The target is a tetratricopeptide (TPR) repeat protein from Thermonema.

Target sequence: MQFTAFFLCMAACYAQNEGKGSSTAPFEQKADVWYNTPPTATDRLGRGQYFYHKGFFKKAITEFNEALLLDATLADAYLWRGKAKEALKDYSGAINDYNMALYYHPQLYEAHALRAGIRLLHGDTTGACQEWASIPEAQRPRHSPCAKVCQMP

Starting minibinder sequence: MSEGEQLLARIQATFDQVLARNRAAQAGGATKPVKATEDERAELLSAYRGITQEHPEFDDQADAMIDDFDRKLVPGN

Predicted starting complex, target first:
Amino acid sequence: MQFTAFFLCMAACYAQNEGKGSSTAPFEQKADVWYNTPPTATDRLGRGQYFYHKGFFKKAITEFNEALLLDATLADAYLWRGKAKEALKDYSGAINDYNMALYYHPQLYEAHALRAGIRLLHGDTTGACQEWASIPEAQRPRHSPCAKVCQMP
Amino acid sequence: MSEGEQLLARIQATFDQVLARNRAAQAGGATKPVKATEDERAELLSAYRGITQEHPEFDDQADAMIDDFDRKLVPGN
């Protein structure tokens, strides 16, 4: 939200103030005012999630990369970057990101579930179901292919 | 070097700086990765945005460098 207001403010002010001398008095330098409150890693994470939900997975990855450049320990940024890579069928990149998410937040059960799903997709049913079983039952997503496969006799 | 290649080199130089500090901390017993300084983060963001906004032909290389850096921060990864 704060980052969106930043872009809209800068663009709207410059687009609307062309040729208006009195409107330029409130702005010493747009960049200086704007950079006094720079976006946080969480702000970039939110932008990446927005692009992810719109289906713009490459743009989402760019925003998650910026979040991780600001804070390399942000487990949610790894989780969502992995999800975007998985949507692009970059399964090895997604696995690496889920590994990083779990390094920083070992109980991020969504990352466990997503990693287990990729293991299953690639034929490691035993590893997938072992990981799936490590997730508390209430936290297991019912739409995962592991939900069906790992409970079948 | 082209401007895009100079931006990639700036990113790598900054990552190498952080990784060297991280290796020294781990040799001294640290169990958590070191953090980039505020100046290092600003440099990384400036160079990365230079690539994504003005030199997108290098996007994949920059993304791969970030992935490699993230992995190297973590012991045994």

The structures and binding effects described here may be plausible, but all are computed and none has been measured.

## Trial 1: Y48→T

Q: The binder's Y48, on helix 2, lies against the target's T62, N65, E66 and L69, and hydrogen-bonds to N65. What does Y48→T do?

A: It is predicted to impair binding severely, and the binder can no longer be placed reliably on the target. Threonine keeps a hydroxyl but is probably too short to cover the same surface. The starting design remains the template, the best design so far, on which each replacement is made.

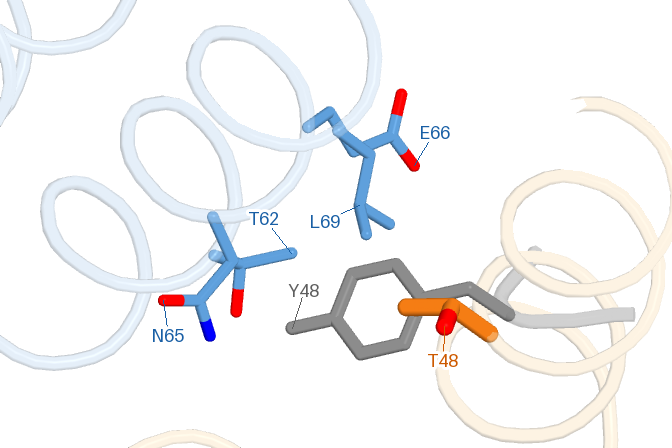
Y48→T, with the old side chain in gray, the new one in orange, and the target's T62, N65, E66 and L69 in blue. Throughout, dashed lines are the polar contacts of just the one model drawn; only those that persist from model to model count as bonds in the text.

## Trial 2: V74→I

Q: In the loop after helix 3, the binder's V74 rests on the target's M100 and Y103. How does V74→I fare?

A: The modelled interface is essentially unchanged. Isoleucine meets the same partners, so its extra carbon seems to fit without adding anything useful. The template keeps valine.

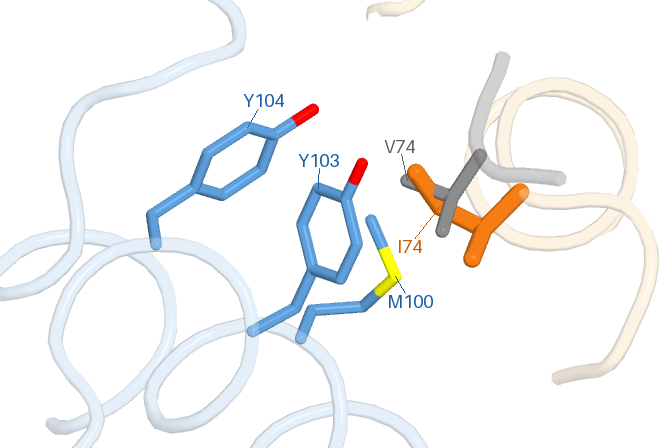
V74→I beside the target's M100, Y103 and Y104.

## Trial 3: V74→Y

Q: What about V74→Y, which brings an aromatic ring to that contact with the target's M100 and Y103?

A: This variant is predicted to bind more weakly. Tyrosine keeps those partners and also touches and hydrogen-bonds to the target's Y104, but the binder's F15, P33 and R41 lose their contacts. Accommodating the ring may shift the binder, costing more than the local gain is worth. Valine stays.

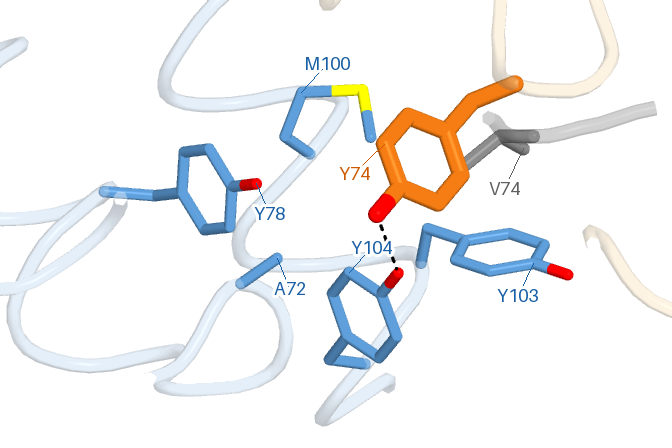
V74→Y among the target's A72, Y78, M100, Y103 and Y104.

## Trial 4: F15→L

Q: The binder's F15 reaches from helix 1 to the target's L69. What follows from F15→L?

A: The modelled interface deteriorates, and the template is unchanged. Leucine makes no lasting contact with the target, and the binder's P33 leaves the target's Y104. Being hydrophobic is apparently not enough here.

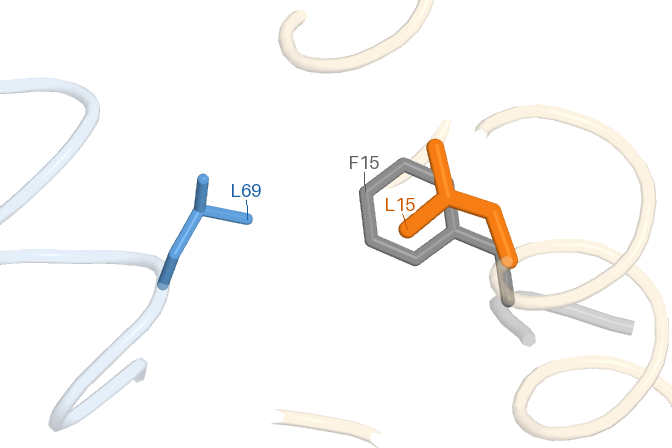
F15→L near the target's L69.

## Trial 5: F15→I

Q: F15→I exchanges the same ring, which touches the target's L69, for a side chain branched next to the backbone. What is the effect?

A: It is predicted to destabilize the complex greatly and is dropped. Isoleucine holds no contact with the target, and the binder's P33, R41 and D63 part from the target's Y104, L70 and K58, respectively. Such scattered losses suggest a change in how the binder's helices sit.

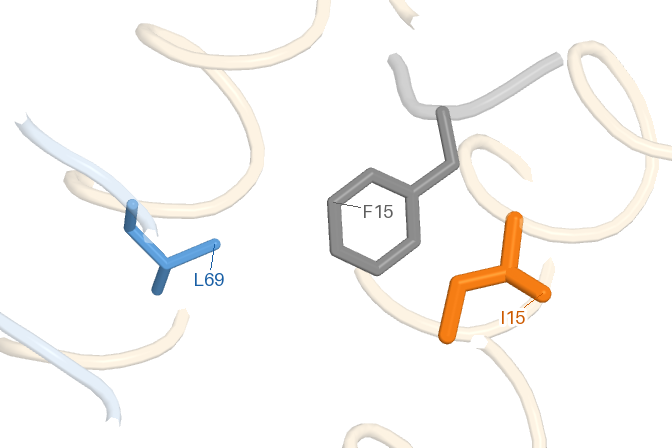
F15→I shown with the target's L69.

## Trial 6: F15→M

Q: And F15→M, which puts a flexible, unbranched chain where the ring meets the target's L69?

A: This replacement is predicted to improve binding and enters the template. Methionine only grazes L69, while the binder's V74 gains contact with the target's Y104. Direct contact does little to explain the gain. Methionine may settle between the binder's helices more comfortably than a rigid ring or the branched leucine and isoleucine.

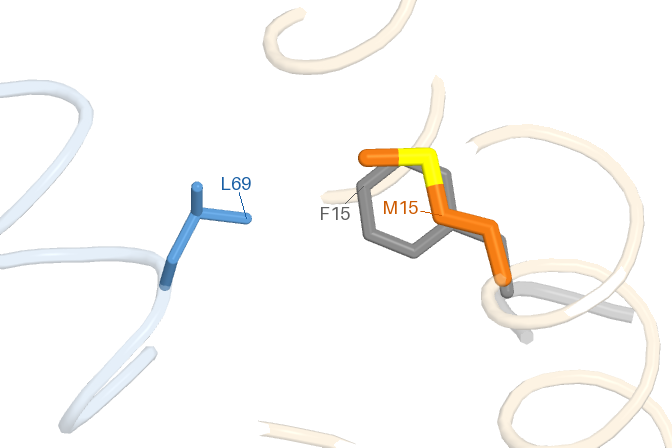
F15→M next to the target's L69.

## Trial 7: L44→F

Q: The binder's L44, on helix 2, also leans on the target's L69. How does the new template respond to L44→F?

A: The modelled interface deteriorates sharply, leaving no dependable arrangement of the two proteins. The ring is probably too bulky for the space that leucine fills, and it is not kept.

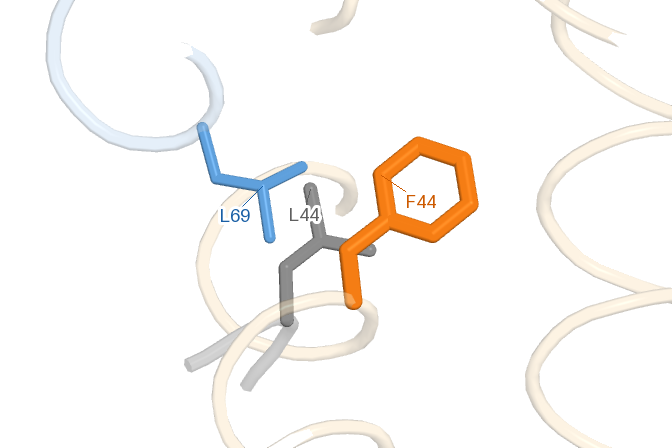
L44→F with the target's L69.

## Trial 8: D63→V

Q: On helix 3, the binder's D63 hydrogen-bonds to the target's N65. What happens with D63→V?

A: The variant is predicted to bind far more weakly, so aspartate stays. Valine touches the target's I61 but cannot make the hydrogen bond. Although the binder's Y48 gains a bond to the backbone of the target's T62, the binder's P33, R41 and I66 each lose packing. The polar link may help hold helix 3 in register.

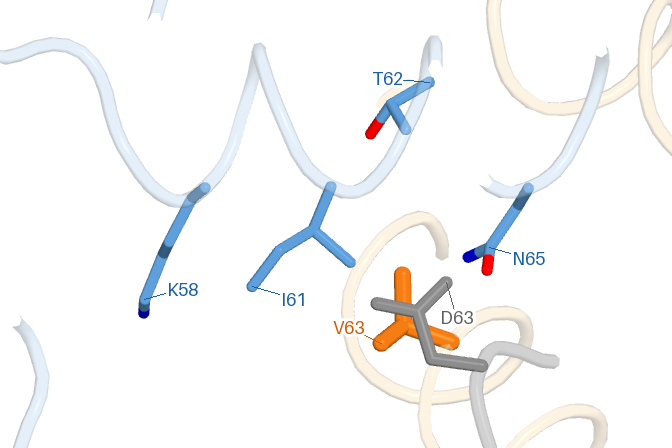
D63→V facing the target's K58, I61, T62 and N65.

## Trial 9: D67→P

Q: A turn further along, the binder's D67 forms salt bridges with the target's R81 and K85, close to the target's like-charged D97. What does D67→P bring?

A: It is predicted to destabilize the complex severely, and no trustworthy binding position emerges. Proline removes the charge and tends to break helices, and either effect could be responsible. The template retains D67.

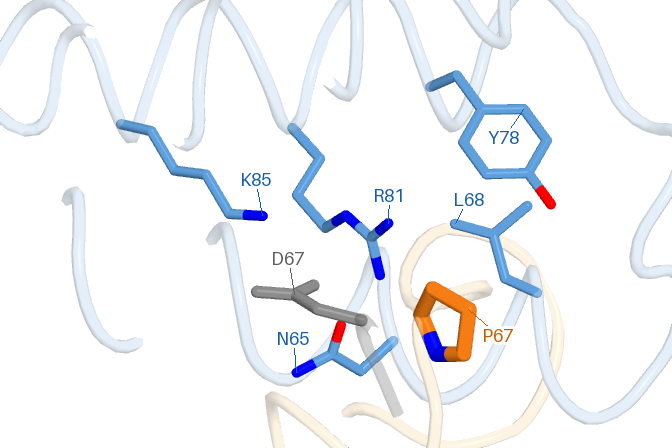
The D67→P variant laid onto the earlier design's pose, with the target's N65, L68, Y78, R81 and K85.

## Trial 10: L44→I

Q: L44→I keeps the size of the binder side chain resting on the target's L69 and moves its branch point. How does it compare?

A: It is predicted to impair binding greatly and is set aside. Isoleucine still reaches L69, but the binder's P33 and R41 lose their contacts, and its D67 loses the salt bridge to the target's R81. Leucine's exact shape may help position the wider binding face.

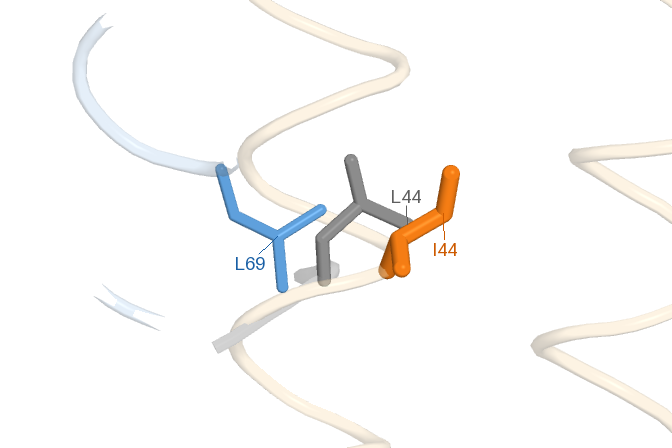
L44→I against the target's L69.

## Trial 11: L44→E

Q: What if L44→E places a charge at that same contact with the target's L69?

A: The design is predicted to bind more weakly, though the penalty is smaller than with phenylalanine or isoleucine. Glutamate still touches L69, and the binder's P75 gains contact with the target's Y103. Its flexible stem may fit tolerably while its charge suits the hydrophobic neighbor poorly. Leucine remains.

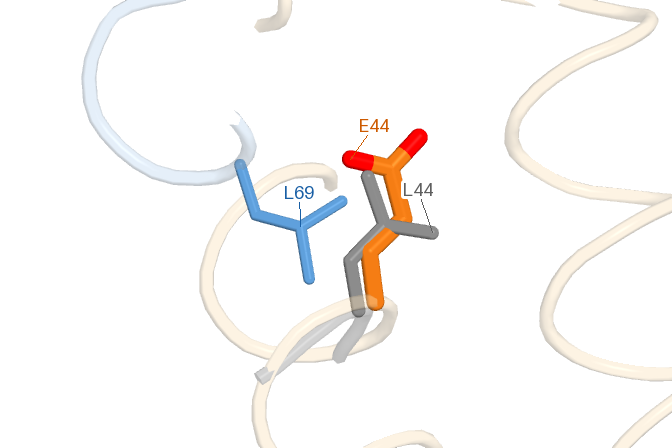
L44→E beside the target's L69.

## Trial 12: L45→Y

Q: The binder's L45, on helix 2, sits against the target's E66, L69 and L70. What comes of L45→Y?

A: The modelled interface deteriorates badly, so the template stands. Tyrosine keeps the target's E66 and L70 and reaches its P39 but leaves its L69, while the binder's P33 comes off the target's Y104. The larger side chain may wedge the surfaces out of alignment.

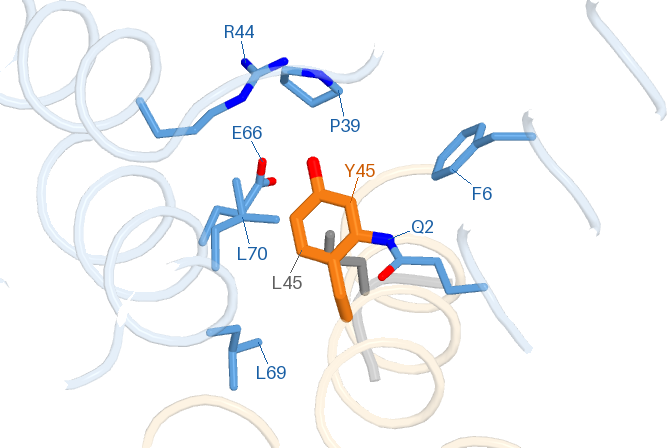
L45→Y amid target residues including P39, R44, E66, L69 and L70.

## Trial 13: D63→W

Q: D63→W puts a large aromatic group in place of the binder aspartate that bonds to the target's N65. What is the result?

A: The complex is predicted to be strongly destabilized, and D63 is retained. Tryptophan lies against the target's K58 and I61, but the hydrogen bond disappears, as does the salt bridge from the binder's D60 to K58. As with valine, new nonpolar contact seems a poor exchange for this polar link.

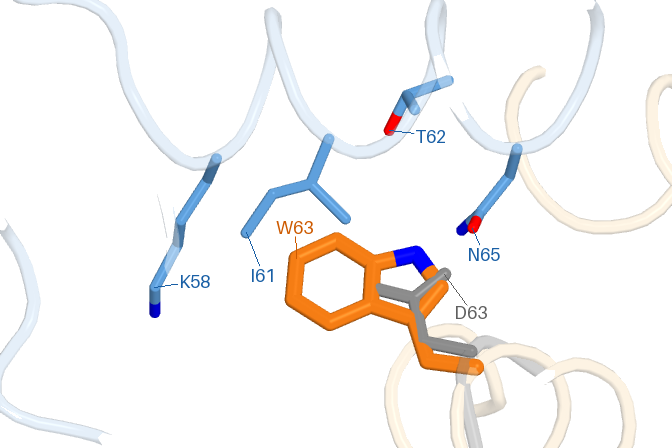
D63→W near the target's K58, I61, T62 and N65.

## Trial 14: D60→E

Q: Near the start of helix 3, the binder's D60 forms a salt bridge with the target's K58. What does lengthening it through D60→E do?

A: Predicted binding stays about the same, and so the template keeps aspartate. Glutamate only brushes K58, which suggests that this particular bridge contributes little, at least while a negative charge remains nearby.

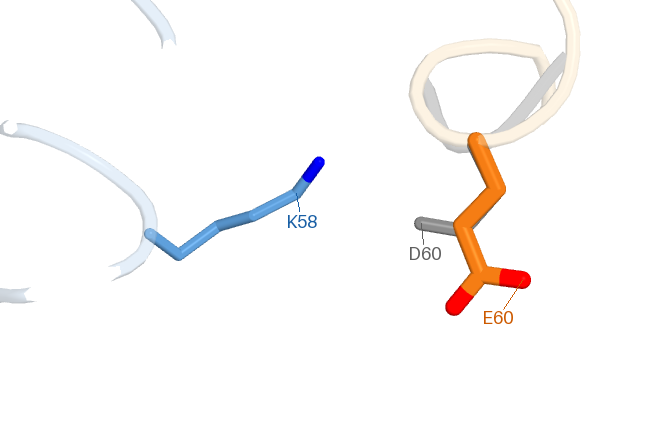
D60→E with the target's K58.

## Trial 15: R49→M

Q: The binder's R49, on helix 2, lies against the target's E66 and forms a salt bridge with it, but is also near the target's positive R44. How does R49→M fare?

A: It is predicted to impair binding heavily and is discarded. Methionine makes only glancing contact with the target's R44 and E66. The salt bridge is probably worth much more than any relief from repulsion.

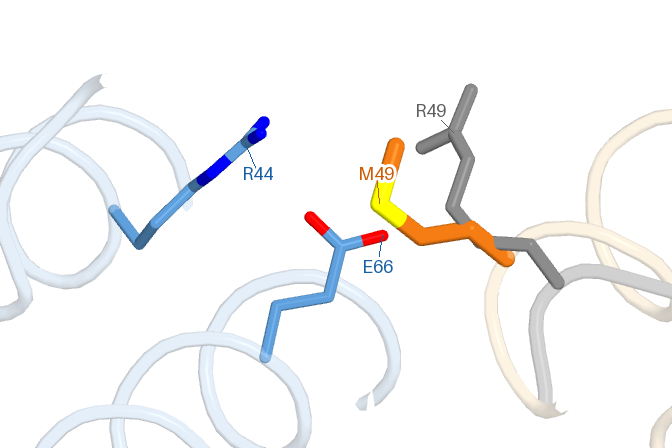
R49→M alongside the target's R44 and E66.

## Trial 16: D70→L

Q: The binder's D70, on helix 3, touches the target's Y78 and forms a salt bridge with its R81. How does D70→L fare?

A: The variant is predicted to bind more tightly and becomes the template. Leucine nestles against the target's L68, A72 and Y78, while the binder's L45 shifts from the target's L69 to its P39. Covering the largely hydrophobic patch likely outweighs the lost bridge, especially as the binder's D67 still pairs with R81.

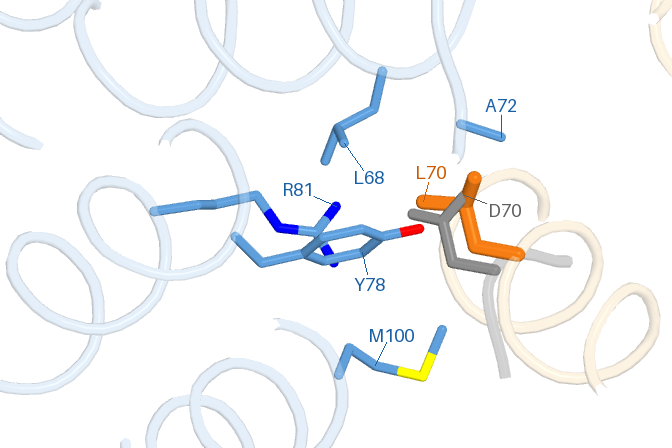
D70→L among the target's L68, A72, Y78, R81 and M100.

## Trial 17: I66→N

Q: The binder's I66, on helix 3, contacts the target's N65 and L69. What changes with I66→N?

A: The modelled interface deteriorates steeply, so isoleucine stays. Asparagine merely skims the target's N65, L69 and R81, and the binder's Y48 loses contact with the target's T62. A polar amide presumably cannot supply the hydrophobic surface that L69 needs.

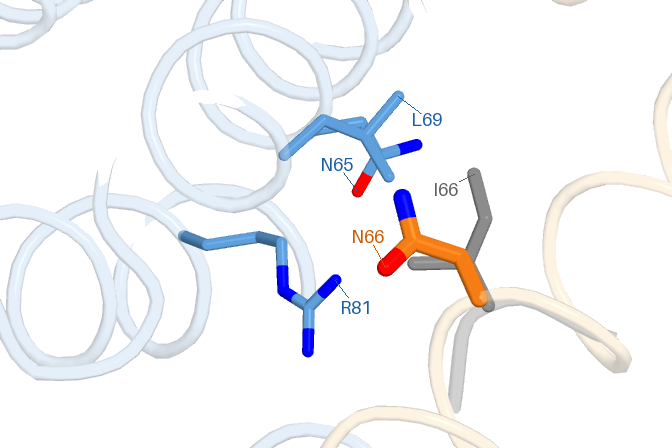
I66→N facing the target's N65, L69 and R81.

## Trial 18: D59→E

Q: Early in helix 3, the binder's D59 makes only faint contact with the target's K58. What is the effect of D59→E?

A: Predicted binding is effectively unchanged, and the replacement is not adopted. Glutamate lies along K58, forms a salt bridge with it and hydrogen-bonds to the target's T62. These contacts do not explain the flat result, though exposed polar pairs often gain little because water competes for them.

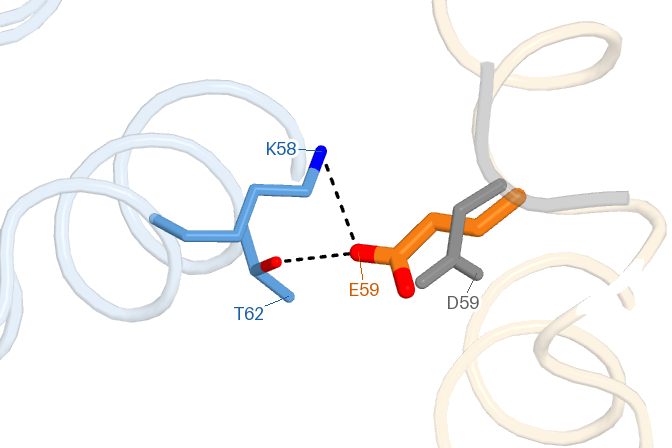
D59→E beside the target's K58 and T62.

## Trial 19: P75→S

Q: In the loop after helix 3, the binder's P75 lightly brushes the target's Y103. What does P75→S do?

A: The modelled interface neither improves nor deteriorates appreciably, and proline stays. Serine has no persistent target contact, and the target's Y104 trades the binder's P33 for its V74. Position 75 appears to be peripheral.

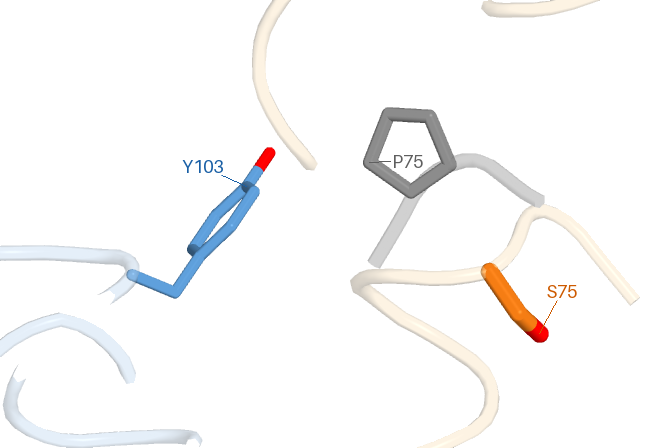
P75→S near the target's Y103.

## The resulting design

The best design carries F15→M and D70→L. It is predicted to bind far more tightly than the starting design, and its interface is modelled with confidence.

Final sequence: MSEGEQLLARIQATMDQVLARNRAAQAGGATKPVKATEDERAELLSAYRGITQEHPEFDDQADAMIDDFLRKLVPGN

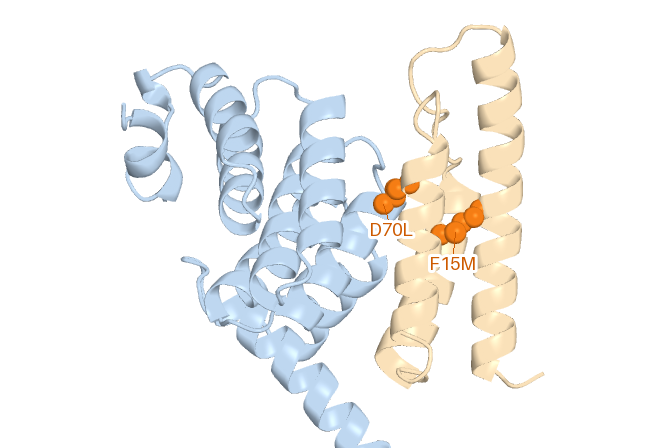
The whole final complex, with the target in pale blue, the binder in pale orange, and the side chains from F15→M and D70→L as orange spheres.

## What this target wants from a binder

The predictions favor closely fitted hydrophobic side chains around the target's L69 and L70, supplied by the binder's L44, L45, Y48 and I66. Shape counts as well as chemistry, since even isoleucine substitutes poorly for L44. They also favor leucine at binder position 70, against the target's L68, A72 and Y78, and valine or isoleucine at 74, against its M100 and Y103. At binder position 15, flexible methionine does best despite little direct contact.

Around this core, the predictions favor keeping specific polar links. The binder's Y48 and D63 hydrogen-bond to the target's N65, its positive R49 pairs with the target's E66, and its negative D67 pairs with the target's R81 and K85. Binder positions 59, 60 and 75 tolerate the replacements tried.

On this computed evidence, a binder should avoid aromatic bulk at 44, 45, 63 and 74, branched aliphatic chains at 15, polar groups at 44 and 66, a short side chain at 48, and proline within helix 3. Trading a charge for a hydrophobic side chain is favored at 70, where a nonpolar patch is within reach and another residue still pairs with the target's charge, but it is strongly disfavored at 49 and 63.